Designing a minibinder against virulence-associated protein A'

The target is virulence-associated protein A' from Dichelobacter nodosus, possibly a single domain of it.

Target sequence: MAPQRMKNPPHPGLLIKSDLDGLGINITEAAKALDVTRAALSEIINGKRGISAKMAWKLSKAFTNSDPEFWLALQAKYDLSQVGEQCADKVRVLWQPSSLDNEGIEVNSSENKVK

Starting binder, 89 residues: SIDYAADFLLKFVVSGAPGYSEEEKEEVKDLFKDFFKKIENMSPEEAKEELKKLKEKVKKILPKSKGIDILFDALQQQDVEDIRNMANQ

Backbone model:
Amino acid sequence: MAPQRMKNPPHPGLLIKSDLDGLGINITEAAKALDVTRAALSEIINGKRGISAKMAWKLSKAFTNSDPEFWLALQAKYDLSQVGEQCADKVRVLWQPSSLDNEGIEVNSSENKVK
Amino acid sequence: SIDYAADFLLKFVVSGAPGYSEEEKEEVKDLFKDFFKKIENMSPEEAKEELKKLKEKVKKILPKSKGIDILFDALQQQDVEDIRNMANQ
């Protein structure tokens, strides 16, 4: 089940920048509060670096109305927008639901997935 | 689900906005849920007008949220069918 896609979603850095501006906190102060370098935070804000799981936890502590899952979900939406589905054009289908209308194709469907 | 989608949109508008009560946040979440339900059967033109009304309602409850403009600018860029699909599995 793929994440919900958006056209041209904002990078999470835009929201971080907006949140900091709303609080009157500059990037130097924010980097100290988040326990990251100023350079790392600047790259995230400018869309040059994504949000890692560690960064998502730090943001959730700093912005207590958020949680790590929210920041990671926003990053995932952005990442998906940066690639088209053609990146998977050479991938072979390994399993399909039994309701497919593909006569003549051997269906090796299983309700138990290999993990 | 509508609940998951509404919760995601709620967090977008409250992430940098401390000081709102749980009641105010729940009211906004309910507005997002109601929006997804309303647009299920609307034309694209009607749904985009409903989106503008929603923005104004959310701004009234959360007047200091800086995330509102970012969220609604992004939503305005979506085709209405894609907005409907945010609430689907």

The site on the target spans an N-terminal loop (Pro3 to Pro10), a helical stretch (Leu14 to Leu23), a loop around Asn65 and another helical stretch (Phe70 to Lys77). All structures and outcomes here are computed, and only experiments could confirm them.

Each variant is made from, and compared with, the baseline, meaning the best design so far. Residues belong to the binder unless marked as the target's.

1. Phe8, in helix 1, rests against target Phe70, Ala73, Leu74 and Lys77; Ala87, in helix 5, makes no lasting contact. How do F8V and A87I affect the bound state? Result: It is predicted to be greatly destabilised. Val8 only grazes target Phe70, and Ile87 remains unengaged. Valine is probably too short to cover this patch.

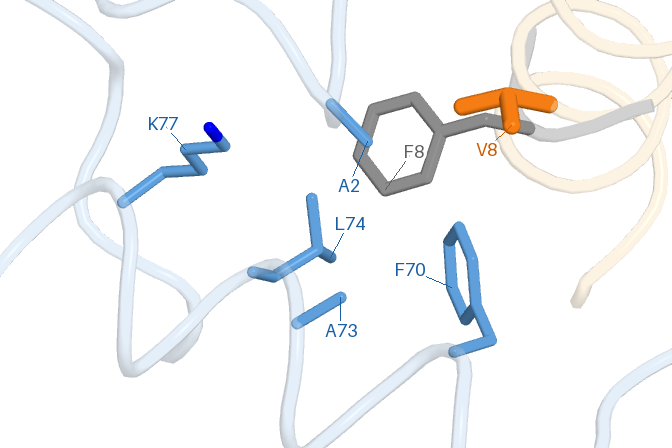
F8V beside target Phe70, Ala73, Leu74 and Lys77, with the old side chain gray, the new one orange and target residues blue. The close-ups each come from a single predicted structure, whose polar contacts are dashed; the text goes by what most predictions agree on, which may be fewer bonds.

2. Phe8's helix neighbour Phe12 touches target Pro10, Leu15, Phe70 and Leu74, while loop residue Ser15 hydrogen-bonds to target Asp19. Is a variant with F8V, F12Y and S15G likely to gain or lose affinity? Result: A large loss is predicted. No reliable pose emerges, so contacts cannot explain it, though F8V is again a suspect.

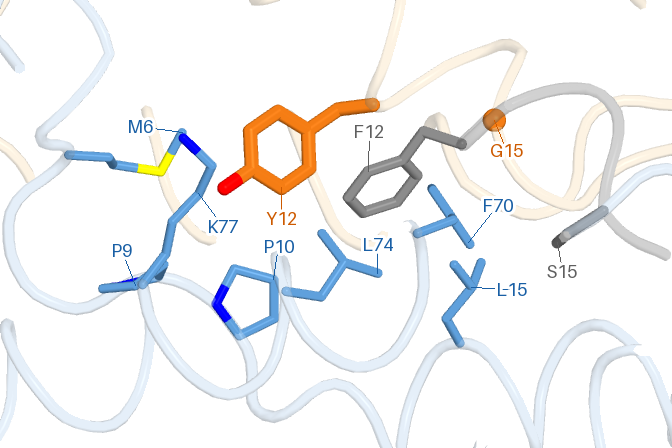
F12Y and S15G with target Pro10, Leu15, Phe70 and Leu74.

3. Ile70, in helix 4, lies against target Pro10, Leu14 and Leu15, adjoining Phe12's patch. Which binds more tightly, the baseline or a variant with F12D and I70W? Result: The baseline, by a wide predicted margin. The binder shifts: Asp12 pairs with target Lys77, Trp70 meets target Pro9, Pro10, Leu74 and Lys77, and Phe8 leaves its patch. Added charge and bulk seem to disrupt the nonpolar fit.

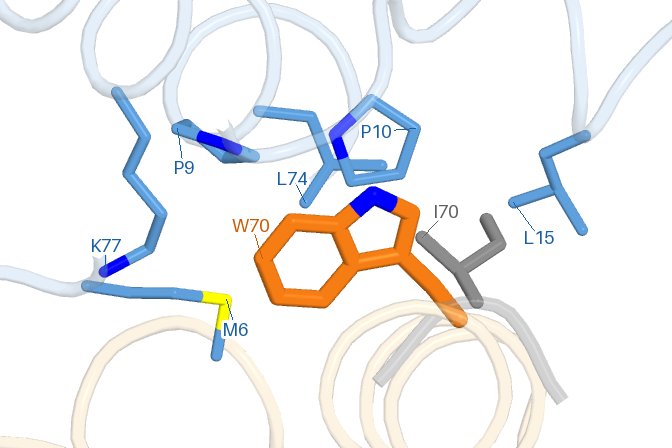
I70W near target Pro9, Pro10, Leu74 and Lys77, with the old binder laid onto the new pose.

4. Lys11, in helix 1, forms a salt bridge with target Asp67 and touches target Phe70. In the loops, Ala17's backbone bonds to target Asn65, and Gln78 touches target Met6 and bonds to target Lys7's backbone. Do K11R, A17I and Q78H damage binding? Result: They do; predicted binding suffers badly. The variant cannot be placed with confidence, leaving the cause open.

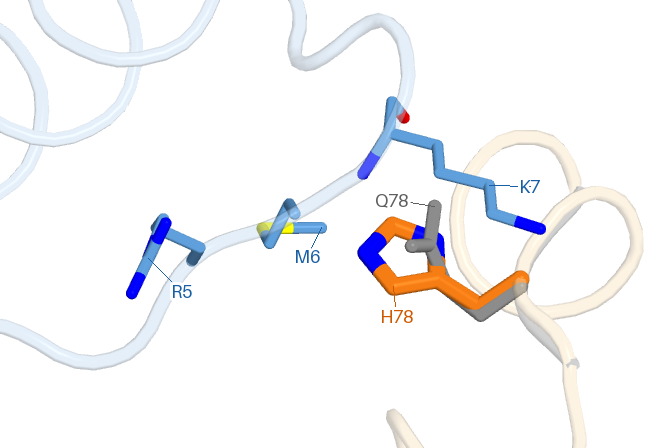
Q78H near target Arg5, Met6 and Lys7, with the variant laid onto the baseline pose.

5. Tyr4, in helix 1, brushes target Ala73, and Ser15 bonds to target Asp19. What do Y4F and S15Y do to the bound state? Result: They are predicted to destabilise it severely. There is no dependable pose to inspect, but a tyrosine ring may be too large for serine's place.

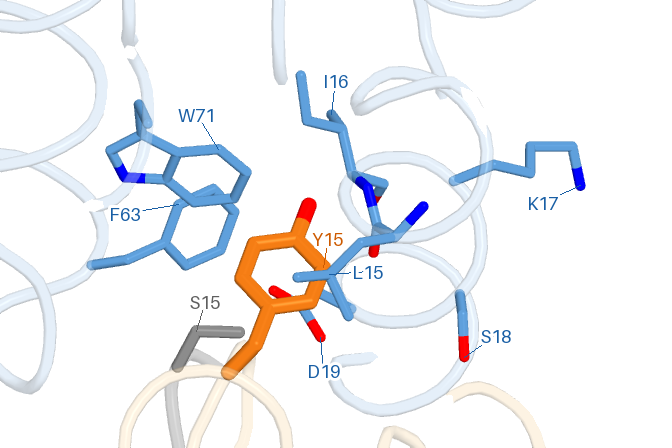
S15Y near target Asp19, Phe63 and Trp71, with the variant laid onto the baseline pose.

6. Val14, ending helix 1, and Ala17 both make backbone hydrogen bonds to target Asn65. Gly67, in helix 4, skims target Leu15 and Ser18. Are V14L, A17H and G67W likely to raise or lower affinity? Result: Computed affinity falls steeply. The binder's placement is uncertain; crowding by tryptophan where there was no side chain is one possibility.

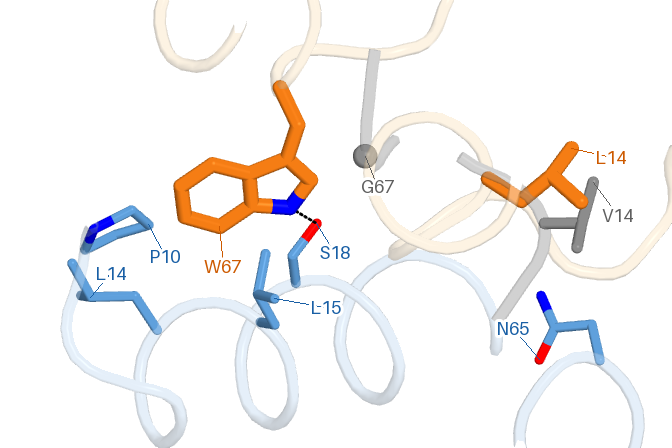
G67W and V14L with target Leu15, Ser18 and Asn65.

7. Ala17 bonds to target Asn65, Ile70 covers target Pro10, Leu14 and Leu15, and Ala74, in helix 4, just reaches target Met6 and Pro10. Which binds more tightly, the baseline or a variant with A17I, I70V and A74K? Result: The baseline is predicted to. Ile17 keeps the backbone bond and Lys74 meets target Pro9 and Pro10, but Val70 no longer reaches target Leu15. That lost packing may contribute.

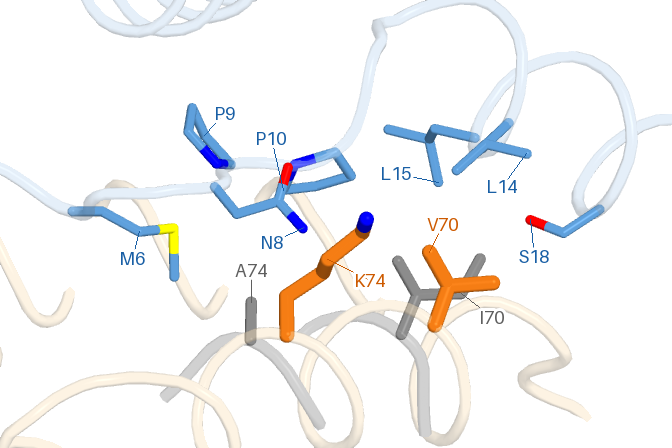
I70V and A74K with target Pro9, Pro10, Leu14 and Leu15.

8. Ser15 bonds to target Asp19, and loop residue Lys66 lies along target Ser18 and Gly22. Do S15N and K66N damage binding? Result: They do; modelled binding suffers. Asn15 keeps the bond and adds contact with target Phe63 and Trp71, but Asn66 loses target Gly22 and Ala17 loses its bond to target Asn65. These losses may outweigh the added packing.

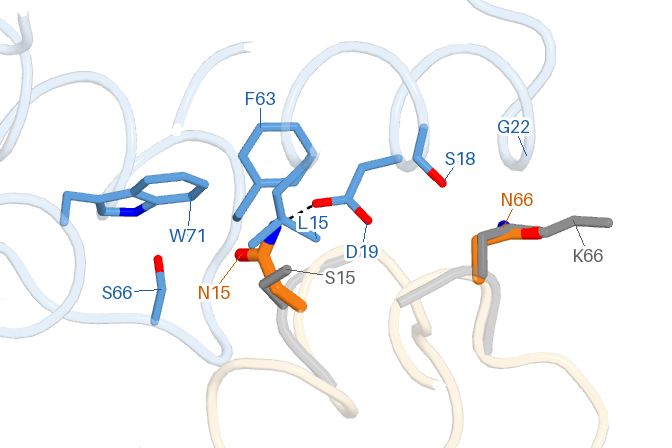
S15N and K66N with target Ser18, Asp19, Gly22, Phe63 and Trp71.

9. Ala17 bonds to target Asn65, Asp82 in helix 5 grazes target Lys7, and the terminal Gln89 has no steady partner. How do A17G, D82A and Q89E affect the bound state? Result: It is predicted to be stabilised, and all three edits enter the baseline. Gly17 keeps the backbone bond, Ala82 and Asp79 engage target Gln4, and Glu89 forms a salt bridge with target Lys77. Charge pairing and a closer fit to the target's loop plausibly help, though no edit is isolated.

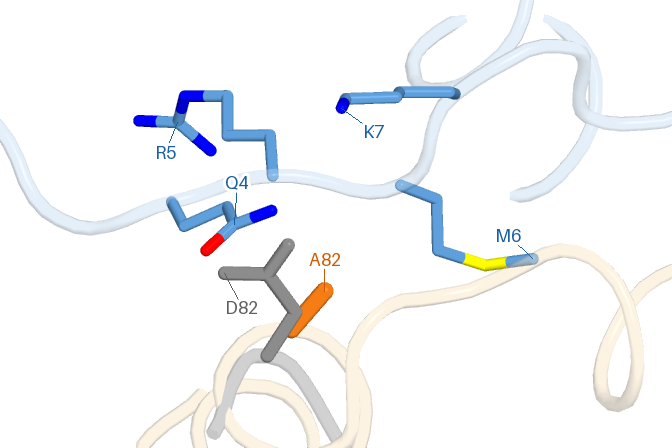
D82A with target Gln4, Arg5, Met6 and Lys7.

10. Tyr4 brushes target Ala73, Phe12 sits among target Pro10, Leu15, Phe70 and Leu74, and Asn85 in helix 5 bonds to target Gln4's backbone. Is a variant with Y4N, F12A and N85R likely to gain or lose affinity? Result: It is expected to lose a great deal. Asn4 has no steady contact, Ala12 retains only target Phe70, and Arg85 approaches target Arg5. Lost packing and charge repulsion could both matter.

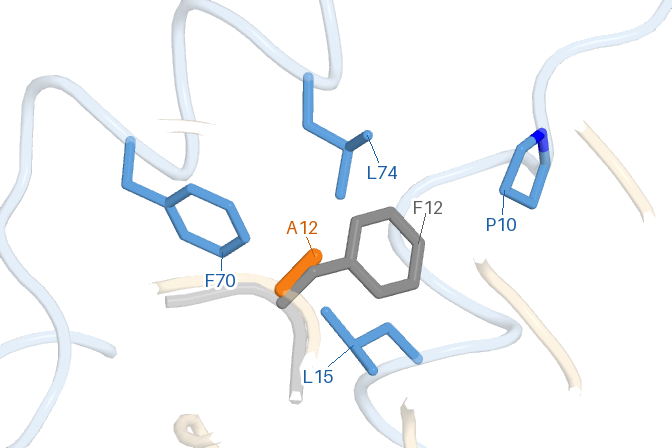
F12A with target Pro10, Leu15, Phe70 and Leu74.

11. Ser15 bonds to target Asp19, while Ala74 scarcely reaches target Met6 and Pro10. Which binds more tightly, the baseline or a variant with S15T and A74W? Result: The variant is predicted to, and both edits are carried forward. Thr15 trades the hydrogen bond for contact with target Phe70 and Trp71. Trp74 spreads over target Met6, Pro9, Pro10 and Lys77 and bonds to target Lys7's backbone. Its broad ring probably fills space that alanine leaves empty.

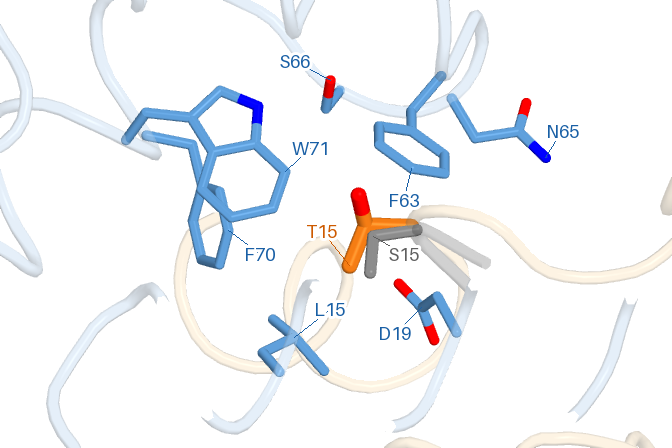
S15T with target Asp19, Phe70 and Trp71.

12. Val14 touches target Asn65, loop residue Asp79 bonds to target Gln4, and Met86 in helix 5 now skims target Met6 and Lys77. Do V14A, D79E and M86F damage binding? Result: They don't; predicted binding is about the same, and the baseline stays. Phe86 settles against target Met6 and Lys77, while Ala14 keeps only its backbone bond and Glu79 touches target Gln4 without bonding. Gains and losses may cancel.

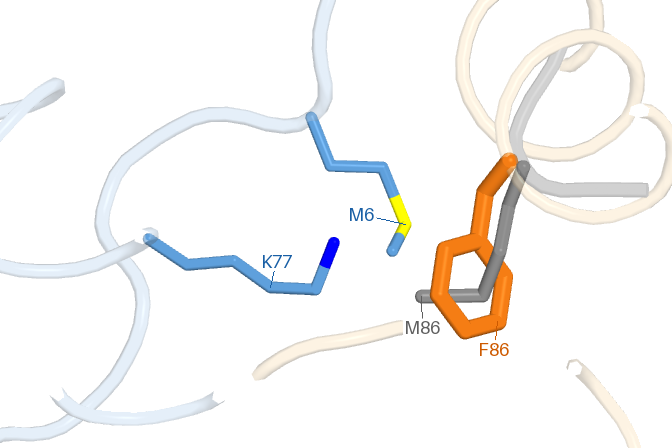
M86F with target Met6 and Lys77.

13. Phe8 covers target Phe70, Ala73, Leu74 and Lys77, Lys11 pairs with target Asp67, and Gly67 grazes target Leu15. What do F8Y, K11Q and G67V do to the bound state? Result: They are computed to destabilise it. Tyr8 loses target Ala73 and Leu74, Gln11 replaces the salt bridge with hydrogen bonds, and Val67 gains target Leu15 as Ile70 loses it. Poorer nonpolar coverage or the missing charge pair could be responsible.

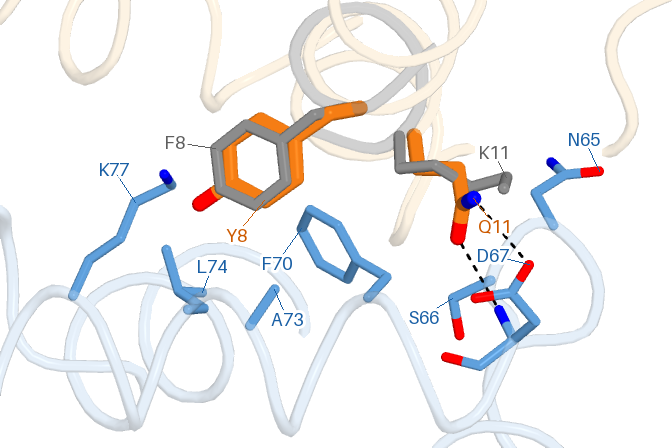
F8Y and K11Q with target Asp67, Phe70, Ala73, Leu74 and Lys77.

14. Lys66 lies along target Ser18 and Gly22, and Ile70 against target Pro10, Leu14 and Leu15. Are K66S and I70Y likely to raise or lower affinity? Result: Predicted affinity drops sharply. Ser66 bonds to target Ser18 and Asp19, and Tyr70 adds bonds to the backbone of target Pro10 and His11. However, Phe12 loses target Pro10 and Glu89 loses its salt bridge, suggesting that the new bonds come at the expense of the wider fit.

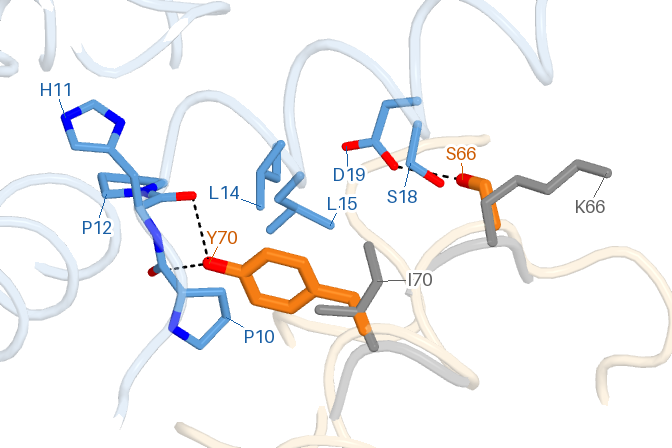
I70Y and K66S with target Pro10, His11, Ser18 and Asp19.

15. Val14 touches target Asn65, and Thr15 rests against target Phe70 and Trp71. Which binds more tightly, the baseline or a variant with V14A and T15S? Result: Neither; they look equivalent in the prediction, so the baseline stays. Ala14 keeps its backbone bond, and Ser15 regains target Asp19 while touching target Trp71. Either small hydroxyl side chain seems acceptable, which points indirectly to Trp74 for the gain in variant 11.

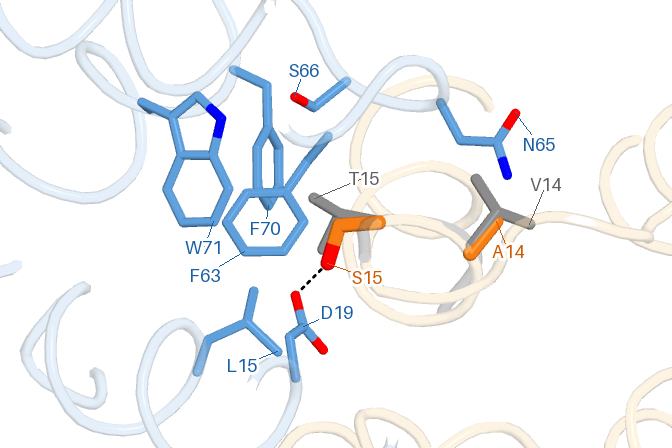
T15S and V14A with target Asp19, Asn65, Phe70 and Trp71.

16. Thr15 touches target Phe70 and Trp71, while Trp74 and Gln78 lie along the target's N-terminal loop, both bonding to its backbone at Lys7. Do T15K, W74L and Q78L damage binding? Result: They do; binding is expected to suffer greatly. No trustworthy pose shows why, although leucine side chains cannot make those bonds and lysine may fit poorly at position 15.

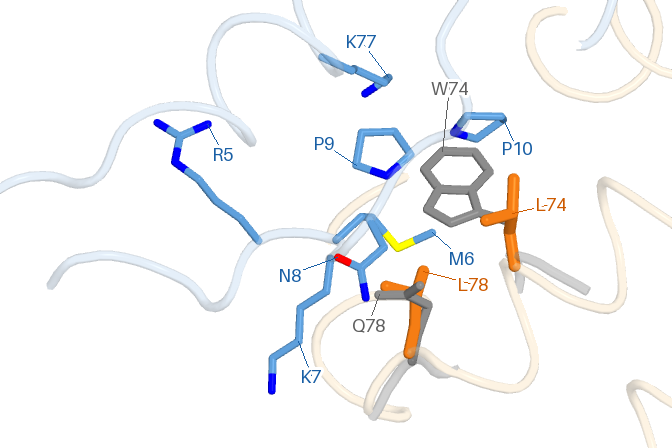
W74L and Q78L near target Met6, Lys7, Pro9 and Pro10, with the variant laid onto the baseline pose.

17. Phe8 and Phe12 together cover the surface around target Phe70 and Leu74. How do F8A and F12L affect the bound state? Result: It is predicted to be strongly destabilised. Ala8 hardly reaches target Phe70, Leu12 loses target Pro10 and Leu15, and Glu89's salt bridge disappears. Smaller nonpolar side chains apparently cannot replace the pair of rings.

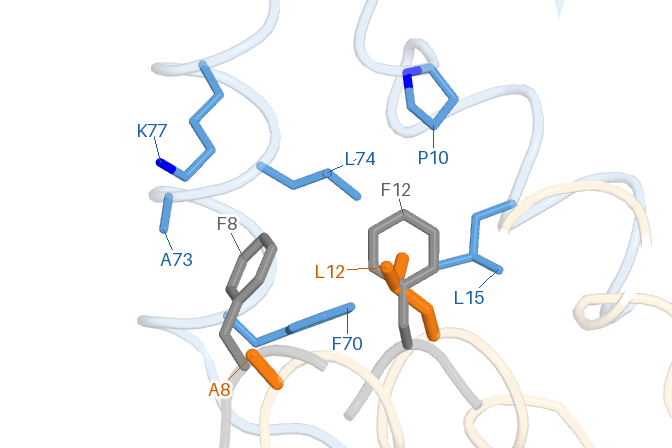
F12L and F8A with target Pro10, Leu15, Phe70 and Leu74.

18. Lys66 touches target Ser18 and Gly22, while Gln78 and Asn85 bond to the target's backbone at Lys7 and Gln4, respectively. Is a variant with K66Y, Q78I and N85W likely to gain or lose affinity? Result: A large loss is computed. Tyr66 adds contacts around target Gly22, Ile78 touches target Lys7, and Trp85 meets target Pro3 and Gln4. Both original backbone bonds vanish, as does Gln77's bond to target Asn8, and the added packing probably cannot compensate.

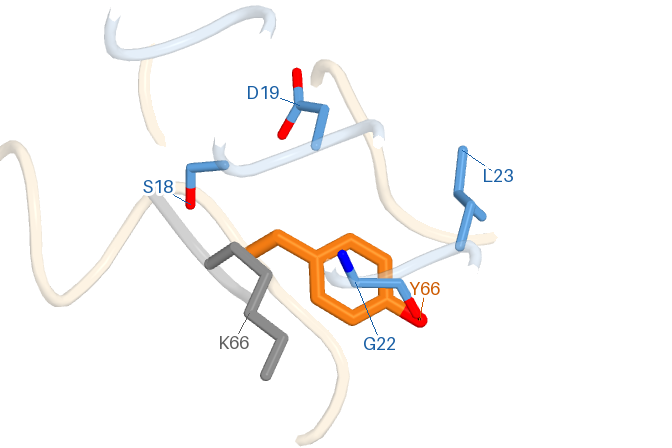
K66Y with target Ser18, Asp19, Gly22 and Leu23.

The best design overall is variant 11, carrying S15T, A17G, A74W, D82A and Q89E. It is predicted to bind far better than the starting binder, with a confidently modelled interface.

Final sequence: SIDYAADFLLKFVVTGGPGYSEEEKEEVKDLFKDFFKKIENMSPEEAKEELKKLKEKVKKILPKSKGIDILFDWLQQQDVEAIRNMANE

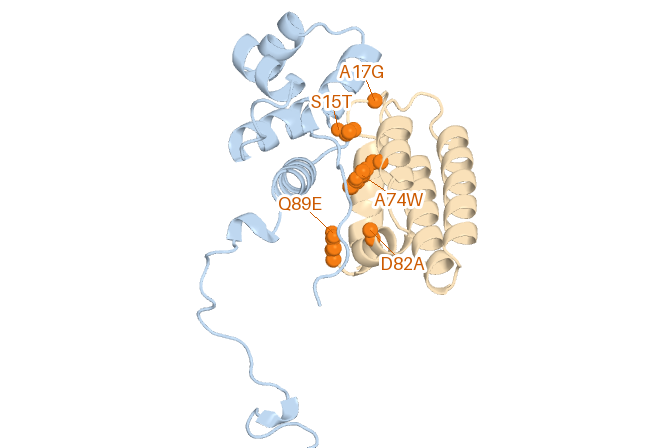
The whole final complex, with the target pale blue, the binder pale orange and side chains that differ from the start as orange spheres.

The predictions favor a nonpolar centre: phenylalanines at binder positions 8 and 12 over target Phe70 and Leu74, isoleucine at 70 against target Pro10, Leu14 and Leu15, and tryptophan at 74 along the target's N-terminal loop. Small side chains suit the end of helix 1 and its loop: valine or alanine at 14, serine or threonine at 15, and glycine at 17.

Around that centre, they favor Lys11 opposite target Asp67, Glu89 opposite target Lys77, Lys66 along target Ser18 and Gly22, and a compact Ala82. Gln77, Gln78 and Asn85 supply hydrogen bonds to the target's N-terminal loop.

Because the edits come in groups, these preferences are inferences. The predictions argue against shrinking the phenylalanines or making them polar, resizing Ile70, putting bulky side chains at 15 or 67, placing positive charge beside target Arg5, and trading hydrogen bonds to the target's backbone for nonpolar bulk.